The target was a peroxiredoxin from Gammaproteobacteria: MSEPSPRRVLILVASGPSTPARCAAPFHIGTLLACMDAEVTLYLTGEGVQLARREVAETLRAVNGGEPLLHFIRNAKQAGARLLMCRQPGVQLDPATLIAELDEVSSGGELAQMILEYERVLTL

The starting design was a 65-residue minibinder with three helices: SLEDAIEELRELAKEKGKDEKVDPVLDELEDIMKMYEETEDEEELEELFKYMEPAIEEIIKLFKN

This is the structural model for those sequences.
């Protein structure tokens, strides 16, 4: 098979503030994949939805003295990745508290469709 | 898994004819990521993350050249 179209990769991001050292890796991998010409969607689910909160993204660091998580999120976006989060039923989110880098709040049905459509689904 | 991510990266490198240069660094990244998945020690995770970053930068450089 030649390289006719970009590979579509869905990265499920389930780690959150309870494990700070794990939170940046999905965005690093997403950045790498996007730099290697994959079409990358980073999907925040489970505890990972907390990473879309500005207060969290601006203060959470994987390494003491290192960059905040938002830095790595921005790198992924600059490389071309999309950032989505899972809609949480029965929980109201104040849009003013979410990072600007978030492209969409997505439904469970939309996630299921992406899982069926994407060539590779990664859980990170 | 992070291991699945490495497999995807190898396939991408191969599709672009860059696998000879990129695969050795992907081997290093794969080793780091295997340890990363297995440990629950926060300090060890921080250290592995520090090693991961240079490997990622090198792969990007090799792929773009």
């Amino acid at each position: 098979m030649s390289e006719p179209s970009p590979r579509r990769v869905l990265i499920l991001v389930a780690s959150g503030p309870s494990t700070p050292a794990r939170c940046a890796a999905p965005f690093h991998i997403g950045t790498l994949l996007a730099c290697m010409d994959a079409e990358v969607t980073l999907y925040l689910t489970g505890e990972g939805v907390q990473l879309a909160r500005r207060e969290v993204a601006e203060t959470l660091r994987a390494v003491n003295g290192g960059e905040p998580l938002l830095h790595f999120i921005r790198n992924a976006k600059q490389a071309g990745a999309r950032l989505l989060m899972c809609r949480q039923p029965g929980v109201q989110l104040d849009p003013a508290t979410l990072i600007a880098e978030l492209d969409e709040v997505s439904s469970g049905g939309e996630l299921a469709q992406m899982i069926l459509e994407y060539e590779r689904v990664l859980t990170l | 898994s992070l291991e699945d991510a490495i497999e995807e990266l190898r396939e991408l490198a191969k599709e672009k004819g860059k696998d000879e240069k990129v695969d050795p660094v992907l081997d290093e990244l794969e080793d780091i990521m295997k340890m990363y998945e297995e440990t629950e020690d926060e300090e060890e995770l921080e250290e592995l993350f520090k090693y991961m970053e240079p490997a990622i930068e090198e792969i990007i450089k090799l792929f773009k050249n």

The site centered on a helical stretch of the target from P20 to M36, flanked by A62, V63, N64 and F72 on one side and by R7, V9 and the strand from R120 to L124 on the other. All structures and outcomes here came from computational prediction rather than measurement, so real binding may differ. Each trial mutated the best binder so far, called the reference.

## Trial 1: positions 9 and 39

L to D at position 9, with T to E at position 39, was predicted to diminish binding. In helix 1, L9 had rested against target L32, L33 and M36. Aspartate formed a salt bridge with target R7 but left both leucines, suggesting that charge suited this greasy patch poorly. Loop residue 39 kept its backbone hydrogen bond to target R22.

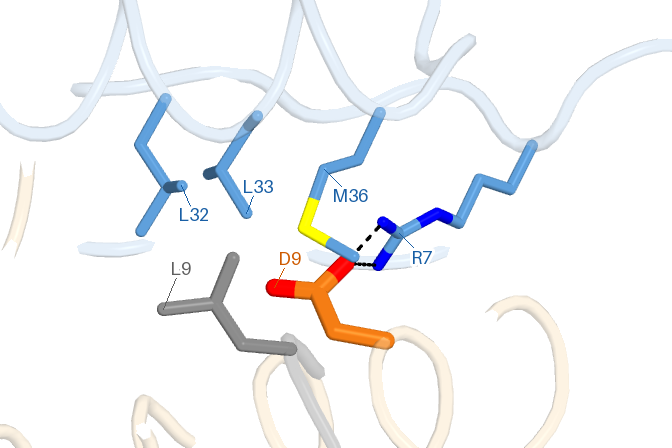
L to D at position 9, with the old side chain gray, the new one orange, and target R7, L32, L33 and M36 blue. These views use one predicted model apiece and draw its polar contacts as dashes; the discussion ignores those that don't recur across predictions.

## Trial 2: positions 8 and 9

Combining E to P at position 8 with L to F at position 9 also diminished predicted binding. Proline gave up E8's salt bridges to target R7 and R120 and, lacking a backbone NH, may have strained helix 1. F9 touched target L33 and M36 but missed L32.

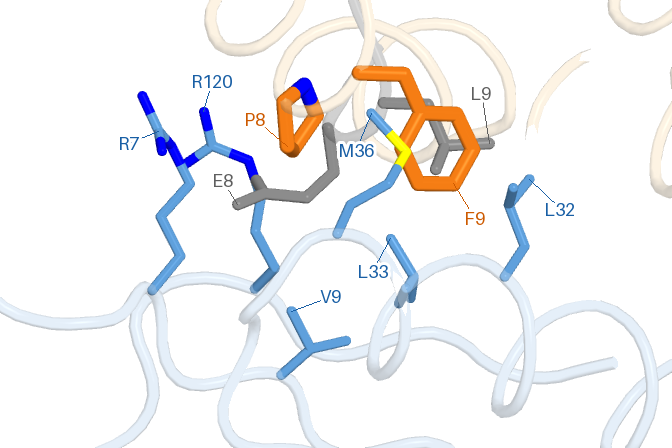
E to P at position 8 and L to F at position 9, with target R7, L32, L33, M36 and R120.

## Trial 3: positions 5 and 46

A to N at position 5 and E to Y at position 46 were predicted to diminish binding greatly. A5 had grazed target I29 and L122, while E46 in helix 3 lay against target V63. The mutant could not be placed reliably on the target, so its contacts offered no explanation.

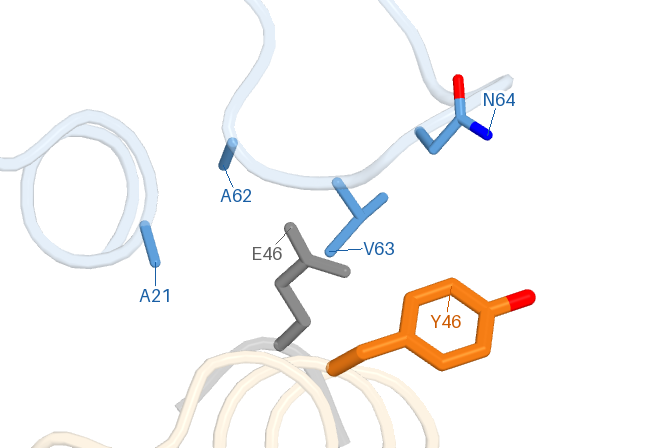
E to Y at position 46, with target A62, V63 and N64.

## Trial 4: positions 11 and 46

E to L at position 11 plus E to Q at position 46 gave a large predicted boost in binding. Q46 stayed against target V63 and added a hydrogen bond to the backbone of N64, plausibly because an amide can donate where a carboxylate cannot. L11 surrendered salt bridges to target R7 and R120 and only brushed R7. Either mutation could have driven the gain, and both entered the reference.

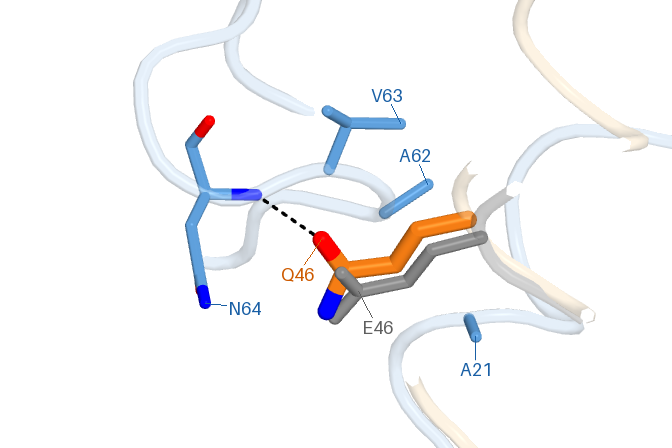
E to Q at position 46, with target V63 and N64.

## Trial 5: positions 2 and 63

Together, L to F at position 2 and F to W at position 63 were predicted to boost binding. L2 had no stable contact in the reference, whereas F2 reached target A25, I29 and L124. Near the end of helix 3, W63 kept contact with target M36 and hydrogen bonded to the backbone of C35, which an indole NH permits. Binder S1 also gained a backbone hydrogen bond with target T123. Both mutations were carried forward.

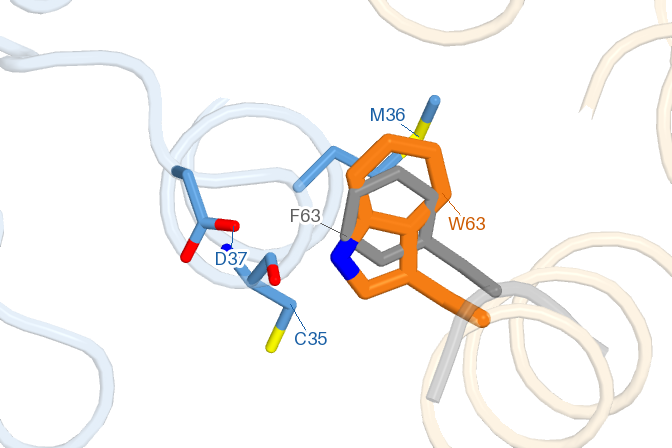
F to W at position 63, with target C35, M36 and D37.

## Trial 6: positions 1 and 36

With S to V at position 1 and Y to Q at position 36, predicted binding diminished sharply. V1 preserved the backbone bond to target T123. In helix 2, Q36 kept its backbone bond to target R22 but lost tyrosine's contact with A25 and hydrogen bond to A21. Losing the ring may have loosened this end, though binder F2 also slipped off target A25 and I29.

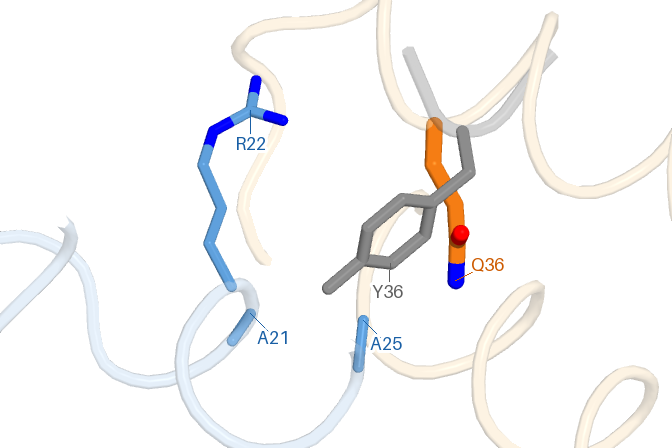
Y to Q at position 36, with target A21, R22 and A25.

## Trial 7: positions 16, 40 and 49

K to T at position 16, E to F at position 40 and F to Y at position 49 were predicted to diminish binding greatly. Residues 16 and 40 had little contact before or after. F49 had nestled among target A24, A25, A62, V63 and F72, while tyrosine hydrogen bonded to target H28 and lost A25 and F72. Its hydroxyl may have fitted this largely nonpolar pocket badly, although that mutation was not tested alone.

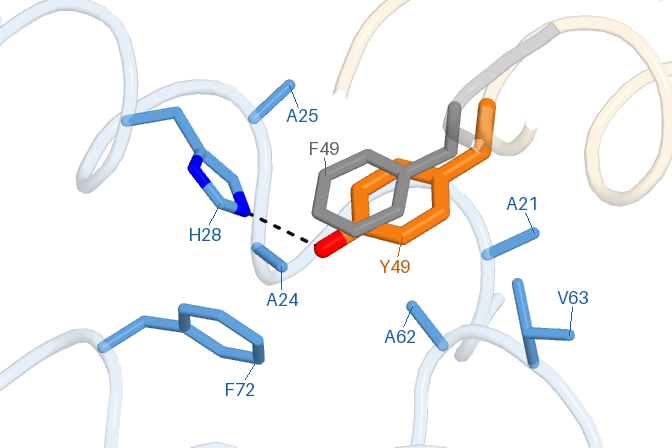
F to Y at position 49, with target A24, A25, H28, V63 and F72.

## Trial 8: positions 52 and 59

Pairing M to L at position 52 with I to W at position 59 strongly diminished predicted binding. Residue 52 remained at the fringe, and W59 kept target L32 while adding M36. Across the interface, binder A5 lost target L122 and binder E7 lost its salt bridge to target R120. Extra bulk on helix 3 perhaps shifted helix 1.

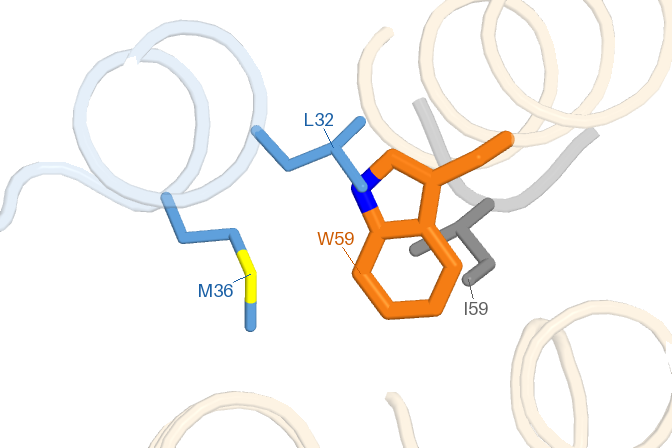
I to W at position 59, with target L32 and M36.

## Trial 9: positions 53 and 63

E to Y at position 53 and W to F at position 63 left predicted binding about the same. Y53 settled against target H28 and F72, which glutamate had only skimmed, while F63 gave up the hydrogen bond to target C35. A gain and a loss may have canceled out. Neither mutation was kept.

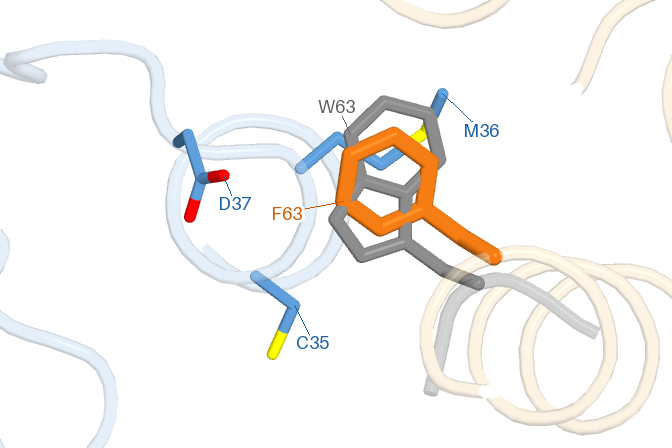
W to F at position 63, with target C35, M36 and D37.

## Trial 10: positions 9 and 42

After L to F at position 9 and E to D at position 42, predicted binding was essentially unchanged, and the reference stood. F9 retained leucine's contacts and added target I29, while the shorter D42 drew back from target A21. The patch apparently could accommodate a ring, hinting that proline was the greater problem in trial 2.

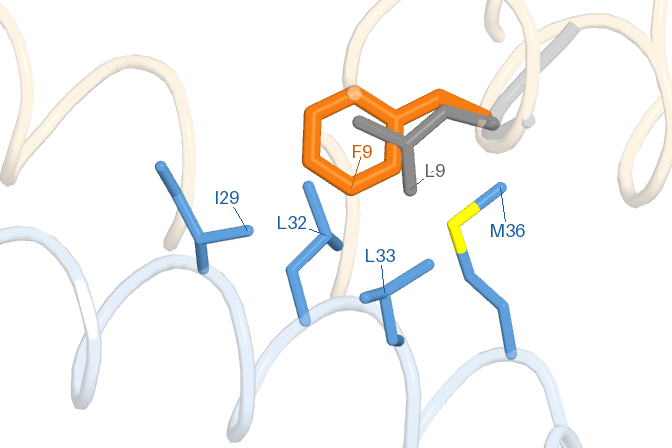
L to F at position 9, with target I29, L32, L33 and M36.

## Trial 11: positions 2 and 5

F to S at position 2, alongside A to Y at position 5, was predicted to diminish binding severely. Y5 extended beyond target L122 to I11, I29, L33, T123 and L124, but S2 held none of phenylalanine's contacts. The missing ring at position 2, crowding at position 5, or both could have outweighed tyrosine's wider reach.

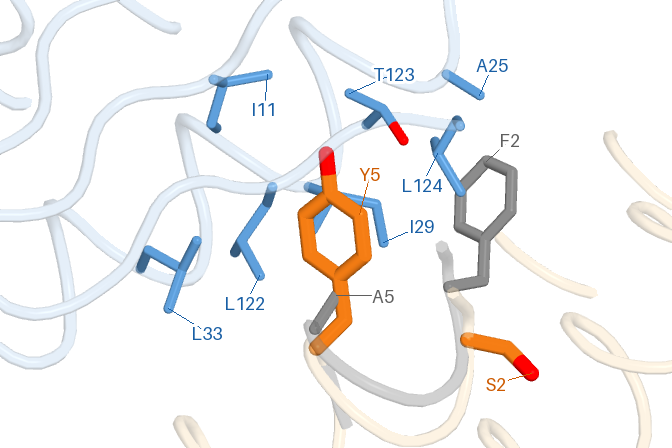
F to S at position 2 and A to Y at position 5, with target A25, I29, L122 and L124.

## Trial 12: positions 8 and 42

Mutating E to M at position 8 and E to M at position 42 diminished predicted binding. M8 still lay against target V9 and L33 but could not form salt bridges with R7 and R120, suggesting that shape alone was insufficient there. Residue 42 also moved from target A21 to T19, which may have contributed.

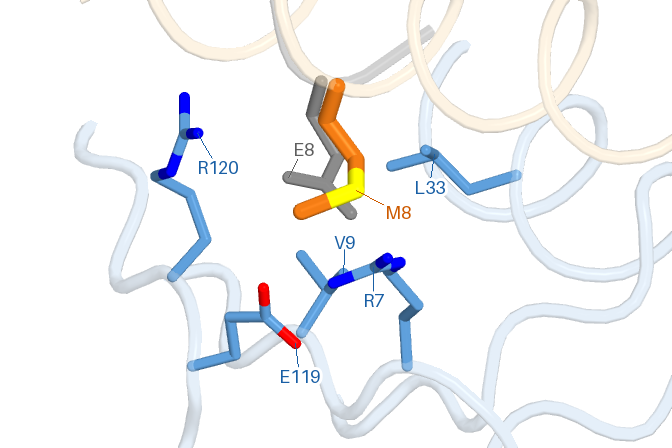
E to M at position 8, with target R7, V9, L33 and R120.

## Trial 13: positions 36, 52 and 60

Y to W at position 36, M to L at position 52 and I to W at position 60 greatly diminished predicted binding. W36 touched target A21 and R22 but lost A25 and the hydrogen bond to A21. L52 met target H28. Whereas I60 had fitted against target L32 and C35, W60 merely grazed T31 and L32. Either tryptophan may have been too large for its place.

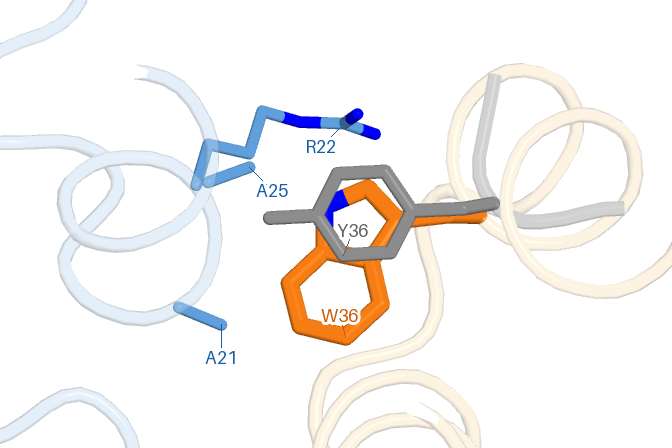
Y to W at position 36, with target A21, R22 and A25.

## Trial 14: positions 8 and 15

E to S at position 8 with E to A at position 15 was predicted to diminish binding sharply. Residue 15 was peripheral in both forms. S8 managed a hydrogen bond to target R120 but lost the salt bridges and the contacts with V9 and L33. As with proline and methionine, this suggested that position 8 needed both charge and reach.

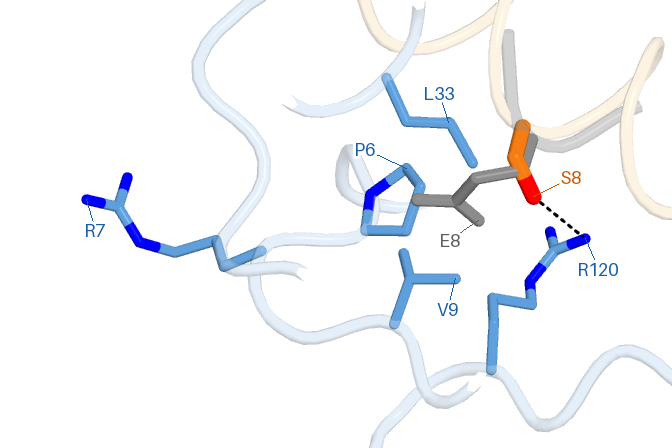
E to S at position 8, with target R7, V9, L33 and R120.

## Trial 15: positions 12, 45 and 56

L to M at position 12, L to T at position 45 and I to Y at position 56 were predicted to diminish binding greatly. Each kept its target partners, and Y56 added I29, so local contacts did not explain the result. Binder E8 did lose target V9 and L33, possibly reflecting a shift in how the bundle sat.

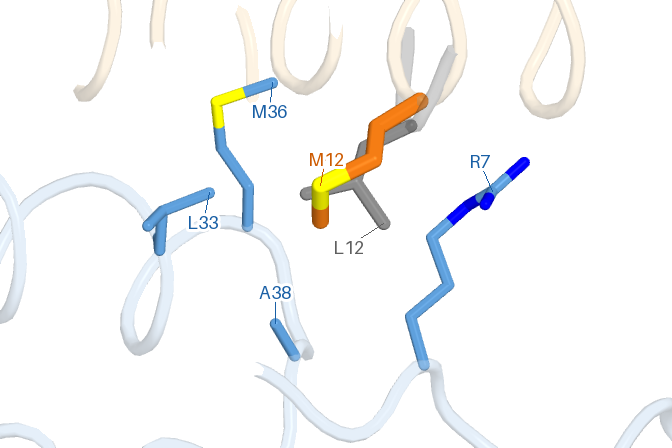
L to M at position 12, with target R7, M36 and A38.

## Trial 16: positions 9, 23 and 36

L to M at position 9, D to N at position 23 and Y to F at position 36 were predicted to boost binding. Flexible M9 added target I29 to L32, L33 and M36, while N23 made no lasting contact. F36 lost the hydrogen bond to target A21 but lay against R22 and A25, suggesting that the hydroxyl was dispensable. Binder W63 gained a hydrogen bond to target D37. All three mutations were kept, though their separate effects remained unknown.

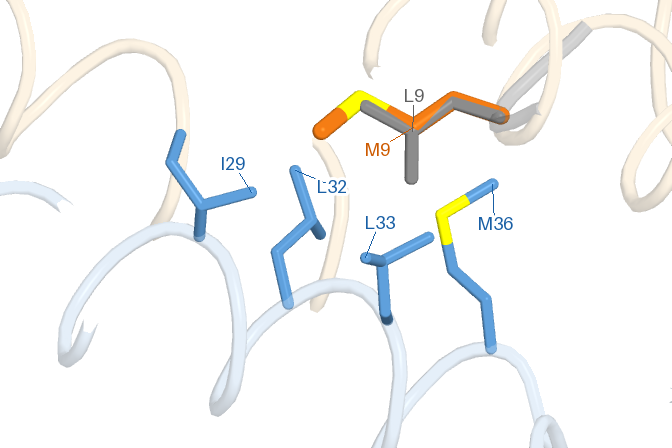
L to M at position 9, with target I29, L32, L33 and M36.

## What the predictions favored

The best design combined the mutations of trials 4, 5 and 16 and was predicted to bind far better than the start: SFEDAIEEMRLLAKEKGKDEKVNPVLDELEDIMKMFEETEDEEELQELFKYMEPAIEEIIKLWKN

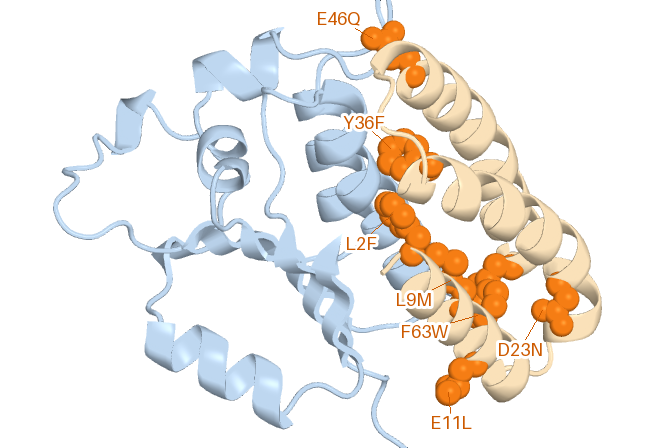
The final complex, with the target pale blue, the binder pale orange and side chains that differ from the start as orange spheres.

The predictions favored medium-sized hydrophobic side chains at binder positions 9, 12, 56, 59 and 60, covering the target's helical face around L32 and M36. Position 9 appeared to accept leucine, methionine or phenylalanine. Around this core they favored rings: F2 against target L124, F or Y at position 36 over target A25, F49 in the pocket by target V63 and F72, and W63 beside target M36. The preferred polar residues were E8, bridging target R7 and R120, and Q46, reaching the backbone of target N64.

Designs fared worse when they replaced E8, put charge at position 9, swapped the rings at 2 or 36 for polar side chains, added a hydroxyl at 49, or placed bulky aromatics at 5, 56, 59 or 60. Because mutations always came in groups, these preferences were inferences, but touching more of the target did not by itself boost predicted binding.